Fitting a minibinder to a putative pre-16S rRNA nuclease

A surface that mixes hydrocarbon with charge poses an awkward problem for a binder. Its nonpolar patches must be covered closely, yet any polar group buried along the way loses water and needs a new partner. The putative pre-16S rRNA nuclease from Bacillota offered such a surface, with aliphatic and aromatic side chains lying among arginines, acids and amides.

The target sequence, possibly one domain of the protein, was: MLEPKRIGALDIGEKRIGVAISDPMFWTAQAYGTVDAVDEQKAFEEIQKIIKEKNIFRLVLGLPKNMNNTLGPSAQRVLTWKERLETIENLELILQDERLSTVSANRILMESGVRRENRKHVVDQIAASYILQTHLDRGVK

The starting binder, a 64-residue design with three helices, was: QKFYSKEEYRRRLREFRLSIIPLHVLKINAEENGSEEDEKDYKKLENYIKKEFPDFFEFYLLIQ

A model of the two together, with the target as the first chain:
């Protein structure tokens, strides 16, 4: 049996790209790691390797918009990456408006007793997972 | 086995799914840093989730 199908998500930043993947039943979003984005070709090759190794058939990209629904530099970066990722065979790309709240994560970390200094590090690393979980919560066809 | 309204069940399920997100970050950080303190933080959150959502957590483990 080969690797089961999964859905992934990317949080595309200037210097780092956050990666999340789903479980095989598309129930939970799970942090996978980060990719250094300074060398964009190398980053693209690393992302291709992840897609192949985890049998990712759908990739959700967070698209940040300004308050007035215009596209800033961060959004243009995502669109440029979308064009590059469109060259990958058998991969569906989804753009998703990015709106993130860290309130529930902070509450859970505090109530569970995670050290205060570690809470910030955790919260800074959840964006790709939130992007993916929002997609998964709508039901996957 | 506890009875919930449909809305309360969906709310608790969403809370569970959102709690898994920081759990996986803590797991990765503990593995990368190799520190006892990071492992303890992972276990603290894992134990909290097990206590608050035992049935959801068992299914989550099953489907990995």
């Amino acid at each position: 049996m080969l690797e089961p199908k999964r859905i992934g998500a990317l949080d595309i930043g200037e210097k780092r790209i956050g990666v999340a993947i789903s479980d095989p039943m598309f129930w939970t979003a799970q942090a996978y790691g980060t990719v250094d984005a300074v060398d964009e070709q190398k980053a693209f090759e690393e992302i291709q390797k992840i897609i192949k190794e985890k049998n990712i058939f759908r990739l959700v990209l967070g698209l940040p918009k300004n308050m007035n629904n215009t596209l800033g530099p961060s959004a243009q970066r995502v669109l440029t990456w979308k064009e590059r990722l469109e060259t990958i065979e058998n991969l569906e790309l989804i753009l998703q408006d990015e709106r993130l709240s860290t309130v529930s994560a902070n509450r859970i970390l505090m109530e569970s007793g995670v050290r205060r200094e570690n809470r910030k590090h955790v919260v800074d690393q959840i964006a790709a997972s939130y992007i993916l979980q929002t997609h998964l919560d709508r039901g996957v066809k | 086995q506890k009875f919930y309204s449909k809305e309360e069940y969906r709310r608790r399920l969403r809370e569970f799914r959102l709690s898994i997100i920081p759990l996986h970050v803590l797991k990765i950080n503990a593995e990368e840093n190799g520190s006892e303190e990071d492992e303890k933080d992972y276990k603290k959150l894992e134990n909290y989730i097990k206590k608050e959502f035992p049935d959801f957590f068992e299914f989550y483990l099953l489907i990995q």

The binder's first helix crossed the site from target W27 to the helices bearing I108 and I126. Its second lay along target residues 108 to 118, and its third returned to the W27 loop. In each round, a script altered the best design so far, the incumbent, and the variant was compared with it. All structures and binding outcomes were computed, and none was tested by experiment.

Round 1 tried Y48E/I63T, which was predicted to weaken binding. Binder Y48 had covered target I108 and S112 and hydrogen-bonded to E111. Glutamate kept no steady contact, perhaps because it offered no ring and brought a negative charge toward another acid. Threonine at binder position 63 still touched target D23 and M25 but lost W27. The starting design remained the incumbent.

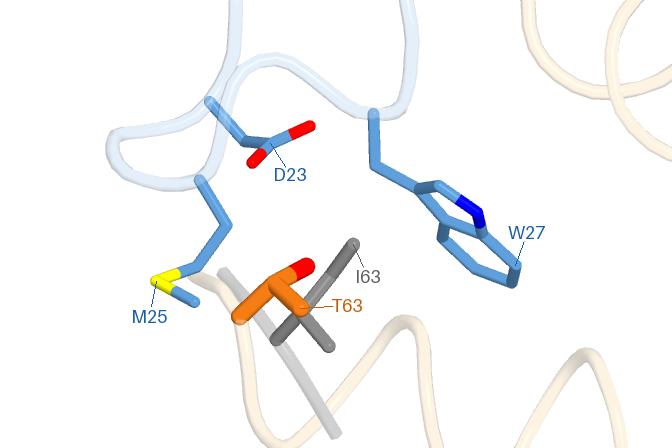
I63T beside target D23, M25 and W27, with the old side chain gray, the new one orange and target residues blue. Each close-up shows one of several predicted models, with close polar atoms joined by dashes; some don't hold up in repeat predictions, and the text doesn't count them.

In round 2, H24L/V25L/I28V/D38Q was expected to hurt badly. Binder L25 added a contact with target I126, but L24 lost target Q30, and the shorter V28 no longer reached A31 and Y32. Glutamine at binder position 38 could not preserve the salt bridge to target R115. Contacts with target W27 also fell away, suggesting a disturbance well beyond the changed residues.

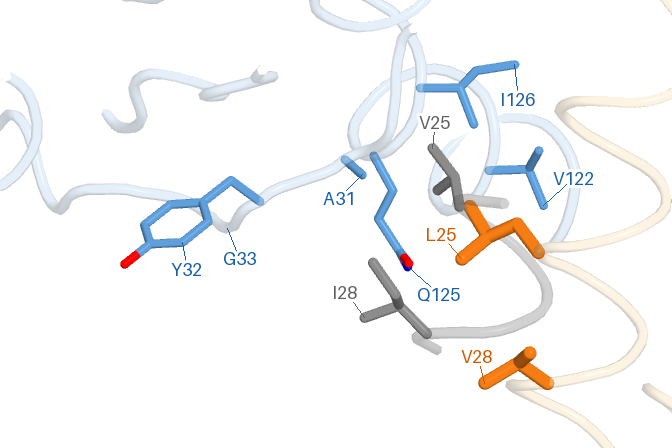
V25L and I28V near target A31, Y32, V122, Q125 and I126.

Round 3 brought H24M/D38Q/D41I/I63M, and binding was predicted to weaken sharply. The variant could not be placed reliably on the target, so its contacts were unknown. In the incumbent, binder D38 and D41 both paired with target R115, and D41 also hydrogen-bonded to that residue's backbone and to N118. Removing both acids was a plausible cause, though the other changes could have contributed.

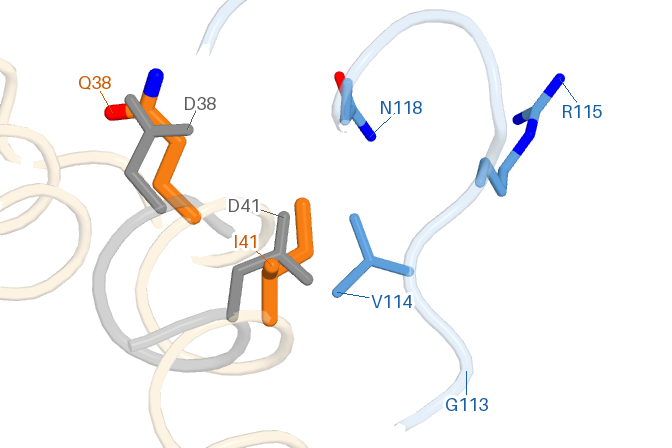
D41I and D38Q with target G113, V114, R115 and N118.

R17K/K44R, in round 4, was predicted to improve binding and was carried forward. Binder K17 kept the salt bridge to target D137 and the contact with Q133, and it rested against W27 where arginine had hydrogen-bonded to the backbone. Binder R44 gave up a hydrogen bond to target G113 and sat near the like charge of R115. These contacts did not readily explain the gain.

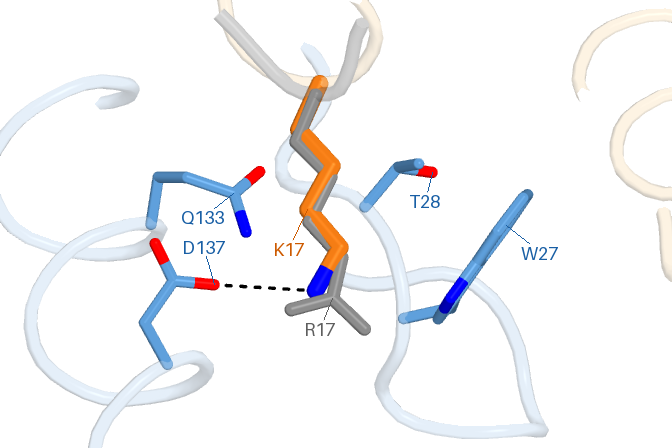
R17K beside target W27, T28, Q133 and D137.

Round 5 combined R14K/K17R/E37D/R44K and was expected to hurt. Binder K14 only grazed target D137, with which arginine had formed a salt bridge, and the restored R17 did not cover target W27. A new salt bridge from binder D37 to target R115 and the recovered hydrogen bond from binder K44 to target G113 were evidently not enough to compensate.

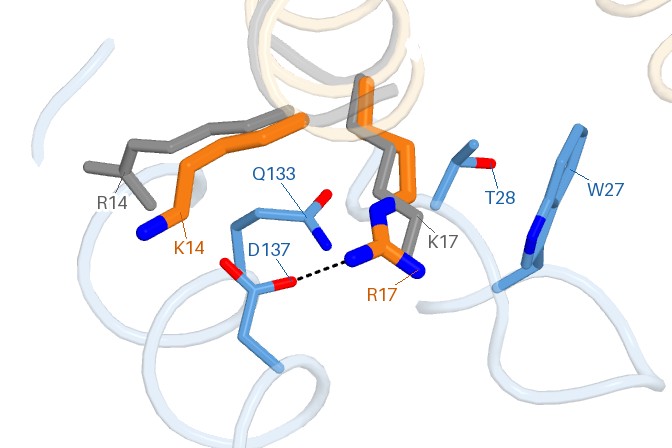
K17R and R14K near target W27, Q133 and D137.

For H24N/L45F, in round 6, the prediction was much weaker binding. Locally, both changes looked attractive: binder N24 hydrogen-bonded to the backbone of target A31, and F45 spread from target S112 onto I108, L109 and V114. However, binder I28 lost target A31 and Y32. The rigid ring may have shifted the binder's seating, but its effect could not be separated from that of the asparagine.

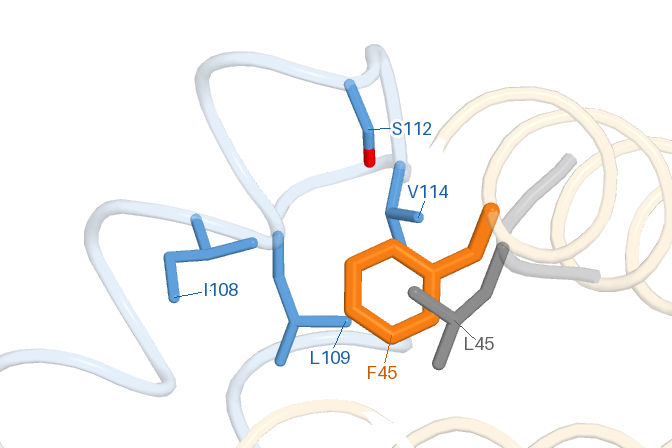
L45F against target I108, L109, S112 and V114.

Round 7 tested E15D/K17L/E37S/F59I, which was predicted to impair binding severely. Leucine at binder position 17 had no charge to offer target D137, and the salt bridge from binder R14 disappeared too. Target W27 lost its contacts with binder positions 13, 16, 17 and 59, probably leaving its large indole ring poorly covered. Binder S37 hydrogen-bonded to target R115, while D15 made little contact.

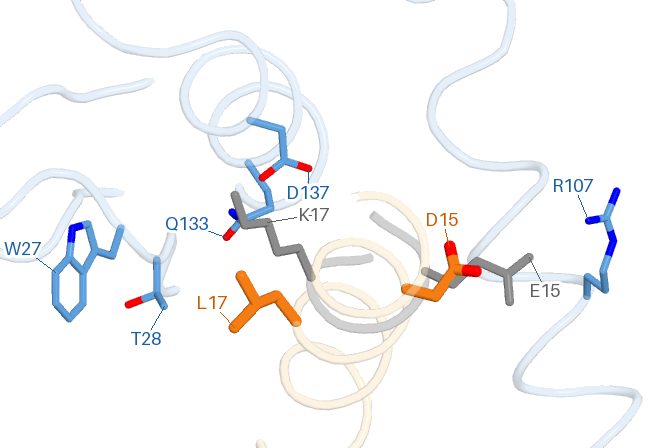
K17L and E15D with target W27, R107, Q133 and D137.

A large loss of affinity was predicted for S19N/I21K/P22A/L45I in round 8. Binder I21 had nestled against target I126, S129 and Y130. Lysine found hydrogen bonds to target A29 and Q133 but left I126, and drawing a charge into this partly nonpolar region was probably costly. Binder A22 touched target I126 in place of L109, N19 and I45 kept their predecessors' partners, and L13 and F16 came away from target W27.

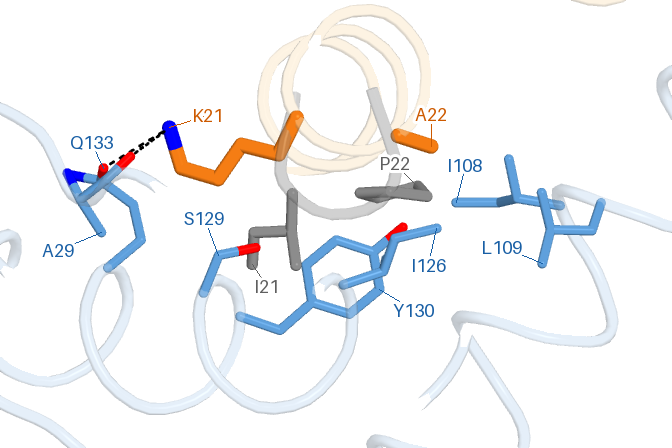
I21K and P22A among target A29, L109, I126, S129, Y130 and Q133.

Round 9 isolated E37D, which was expected to make little difference. The shorter acid formed a salt bridge with target R115, while binder I20 lost target T28. Since binder D38 and D41 already engaged that arginine, another ion pair may have had little to add. The incumbent stood.

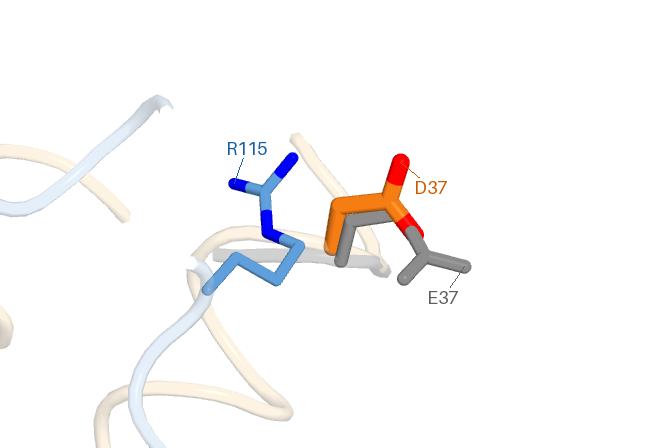
E37D beside target R115.

In round 10, R14S/F16M was predicted to weaken binding greatly. Binder S14 reached target D137 with a hydrogen bond instead of a salt bridge, and M16 met target W27 with a flexible chain instead of an aromatic ring. Each partner was thus retained, though probably on poorer terms. Farther along the helix, binder I20 lost target T28, and H24 and I28 lost A31.

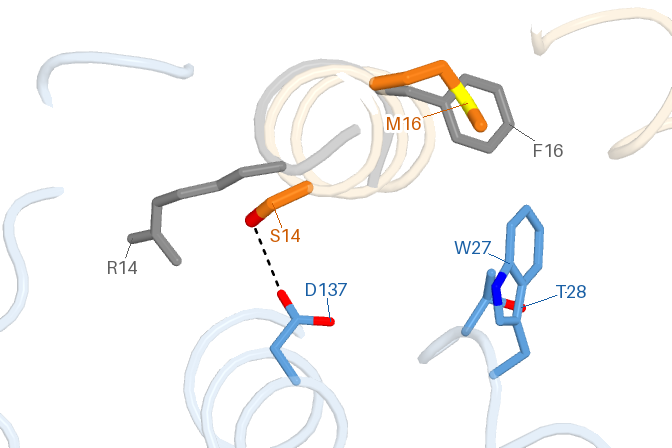
R14S and F16M near target W27, T28 and D137.

Round 11 introduced E15D/I28N/L45M/F59Y, which was predicted to strengthen binding and became the incumbent. Binder D15 formed a salt bridge with target R107, which glutamate had only brushed. Binder N28 traded nonpolar contact for a hydrogen bond to the backbone of target A31, and Y59 kept a ring against W27. Binder M45 extended onto target I108 and L109, perhaps adapting more easily than the phenylalanine of round 6. No one change could be credited with the gain.

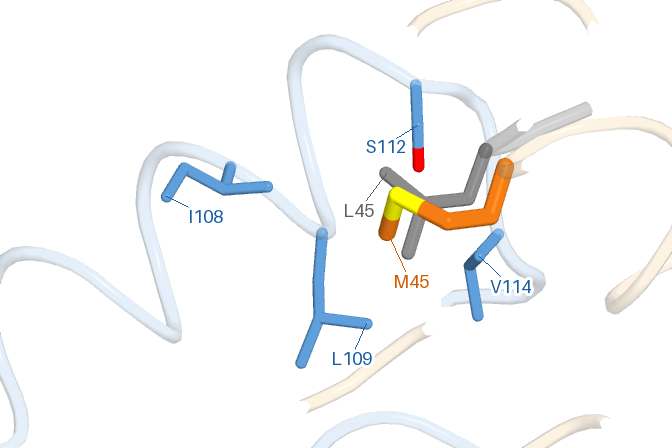
L45M against target I108, L109, S112 and V114.

E37D returned alone in round 12, and again predicted binding was essentially unchanged. The salt bridge to target R115 reappeared, this time with no loss elsewhere. An exposed ion pair often repays little more than the cost of displacing water, which may have been the case here. Binder E37 was retained.

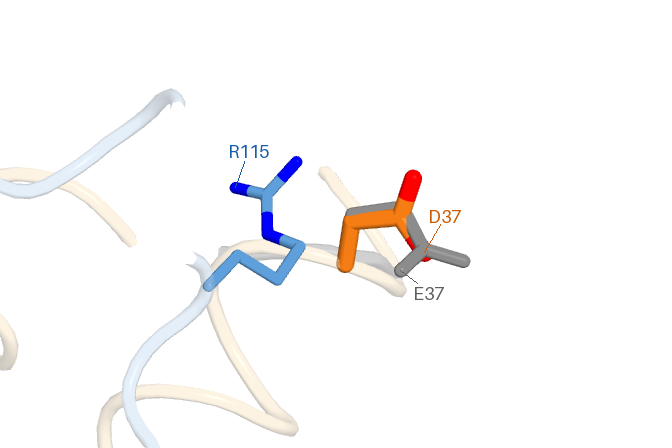
E37D next to target R115.

Round 13 made the single change P22L, which was expected to help and was kept. Proline had touched target L109, whereas leucine reached A105 and I108 as well. Binder L18 also settled against target S104 and A105, and D15 against I108, although I21 lost Y130. Fuller coverage of this nonpolar helix face was a likely reason for the gain. Leucine also supplied the backbone NH that proline lacks, which may have steadied the binder's first helix.

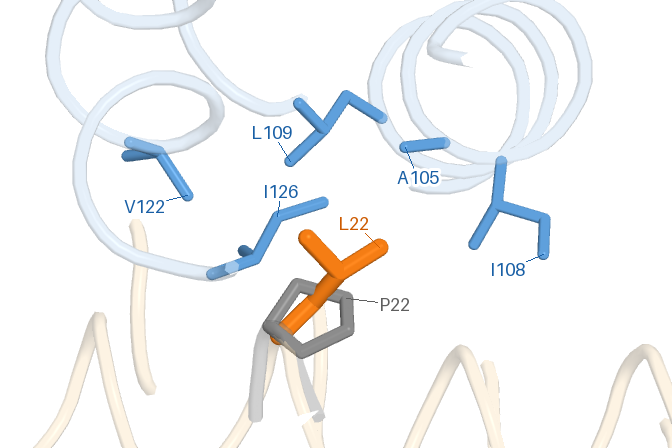
P22L among target A105, I108, L109, V122 and I126.

L26W, in round 14, was predicted to impair binding. Binder L26 had fitted against target V114 and V122. Tryptophan kept V114 and reached L109 and N118 but left V122, which also lost its contact with binder V25. The indole was apparently too bulky for the space that leucine occupied, and the change was dropped.

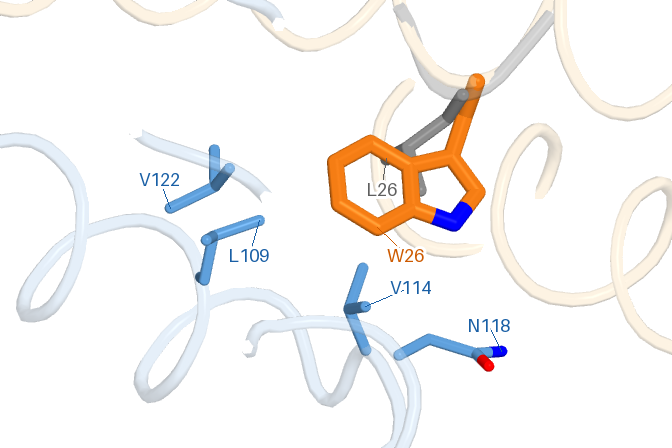
L26W near target L109, V114, N118 and V122.

Round 15 paired Y60F/Q64R, and weaker binding was predicted. Either ring at binder position 60 made only glancing contact with the target. The clearer difference lay at the binder's terminus, where Q64 had hydrogen-bonded to target Q30 and arginine merely skimmed P24. Loss of that bond was the likelier explanation, although neither change was tried alone.

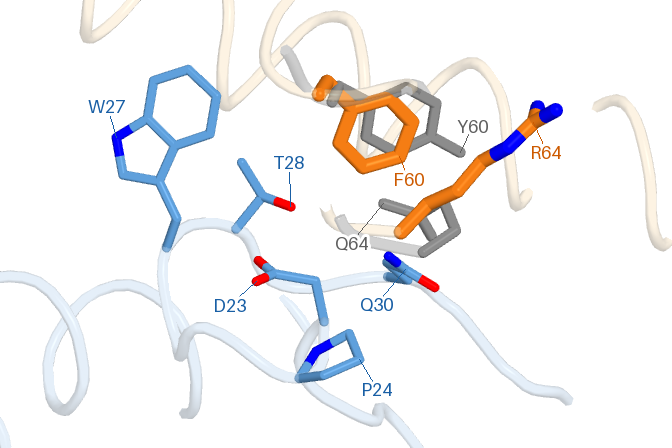
Y60F and Q64R with target P24, W27, T28 and Q30.

In round 16, S19D/E37D/Y59F/I63V was expected to hurt. Binder F59 still met target W27, but the shorter V63 did not, echoing the threonine of round 1. Binder D19 found no steady partner, and D37 hardly reached target R115. Binder D15 also lost target R107 and I108, possibly because the new acid a helical turn away repelled it.

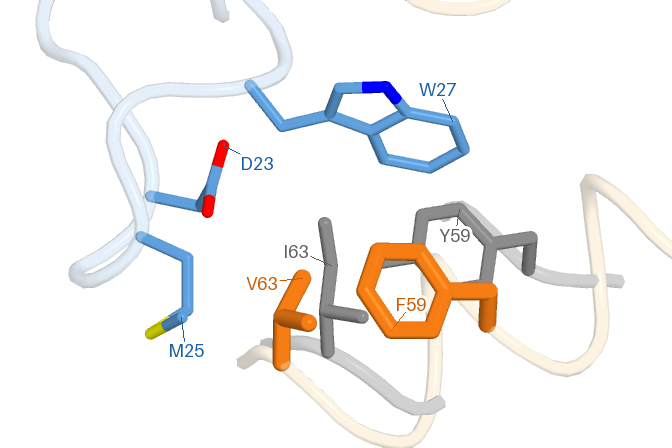
I63V and Y59F beside target D23, M25 and W27.

Round 17 applied L18G/L26Y/Y48L/I63A, which was predicted to weaken binding. Glycine erased the contacts of binder L18 with target S104, A105 and I108, and probably made the helix less stable. Binder Y26 hydrogen-bonded to target G113 but, like tryptophan before it, left V122. Binder L48 lost the hydrogen bond to target E111, and A63 retained only target M25. Much of the nonpolar interface had thinned at once.

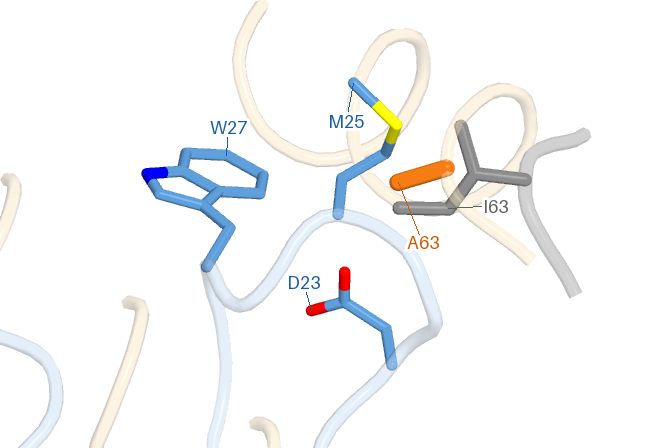
I63A near target D23, M25 and W27.

With D15V/I21F in round 18, binding was predicted to be impaired. Binder V15 still touched target I108 but could not pair with R107. Binder F21 kept the isoleucine's partners and added target Y130, while neighboring I20 lost target T28. Either the missing salt bridge or crowding by the ring could have accounted for the result.

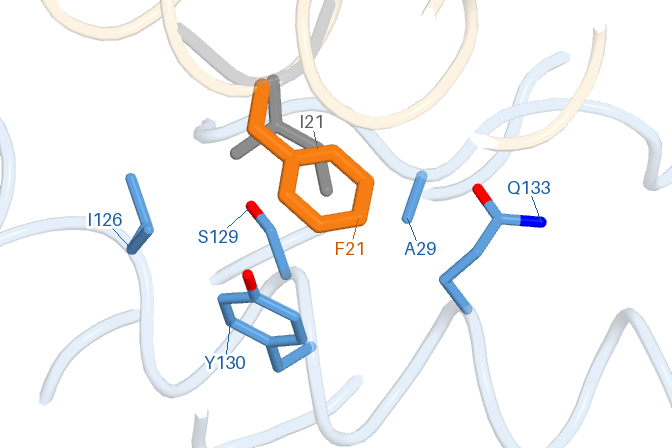
I21F among target A29, I126, S129, Y130 and Q133.

The best design was therefore the incumbent from round 13, carrying E15D/R17K/P22L/I28N/K44R/L45M/F59Y. It had a confidently modelled interface and was predicted to bind far better than the starting design.

Its sequence was: QKFYSKEEYRRRLRDFKLSIILLHVLKNNAEENGSEEDEKDYKRMENYIKKEFPDFFEYYLLIQ

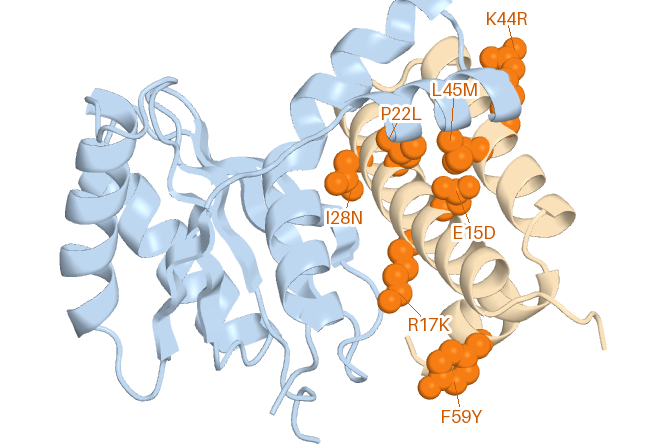
The whole final complex, with the target pale blue, the binder pale orange and side chains that differ from the start as orange spheres.

For this target, the predictions favored a nonpolar core of medium-sized side chains. Binder L18, L22 and M45 covered the target helix around I108 and L109, with Y48 alongside bonding to E111, while binder I21, V25 and L26 covered the face bearing target V122 and I126. Leucine at binder position 22 was the one gain traced to a single change. Target W27 was best enclosed by binder L13, K17, a full-length isoleucine at 63, and aromatic rings at 16, 56 and 59.

Around that core, the predictions favored matched polar partners: acids at binder positions 38 and 41 for target R115, aspartate at 15 for R107, and lysine at 17 for D137, with arginine retained at 14. Binder H24, N28 and Q64 suited the target strand at Q30 and A31, and binder position 37 accepted either acid. The things to avoid, mostly inferred from combined changes, were large rings at binder positions 26 and 45, a charge or ring at 21, small residues at 18 and 63, and any trade that gained a new contact by uncovering target W27 or giving up the established salt bridges.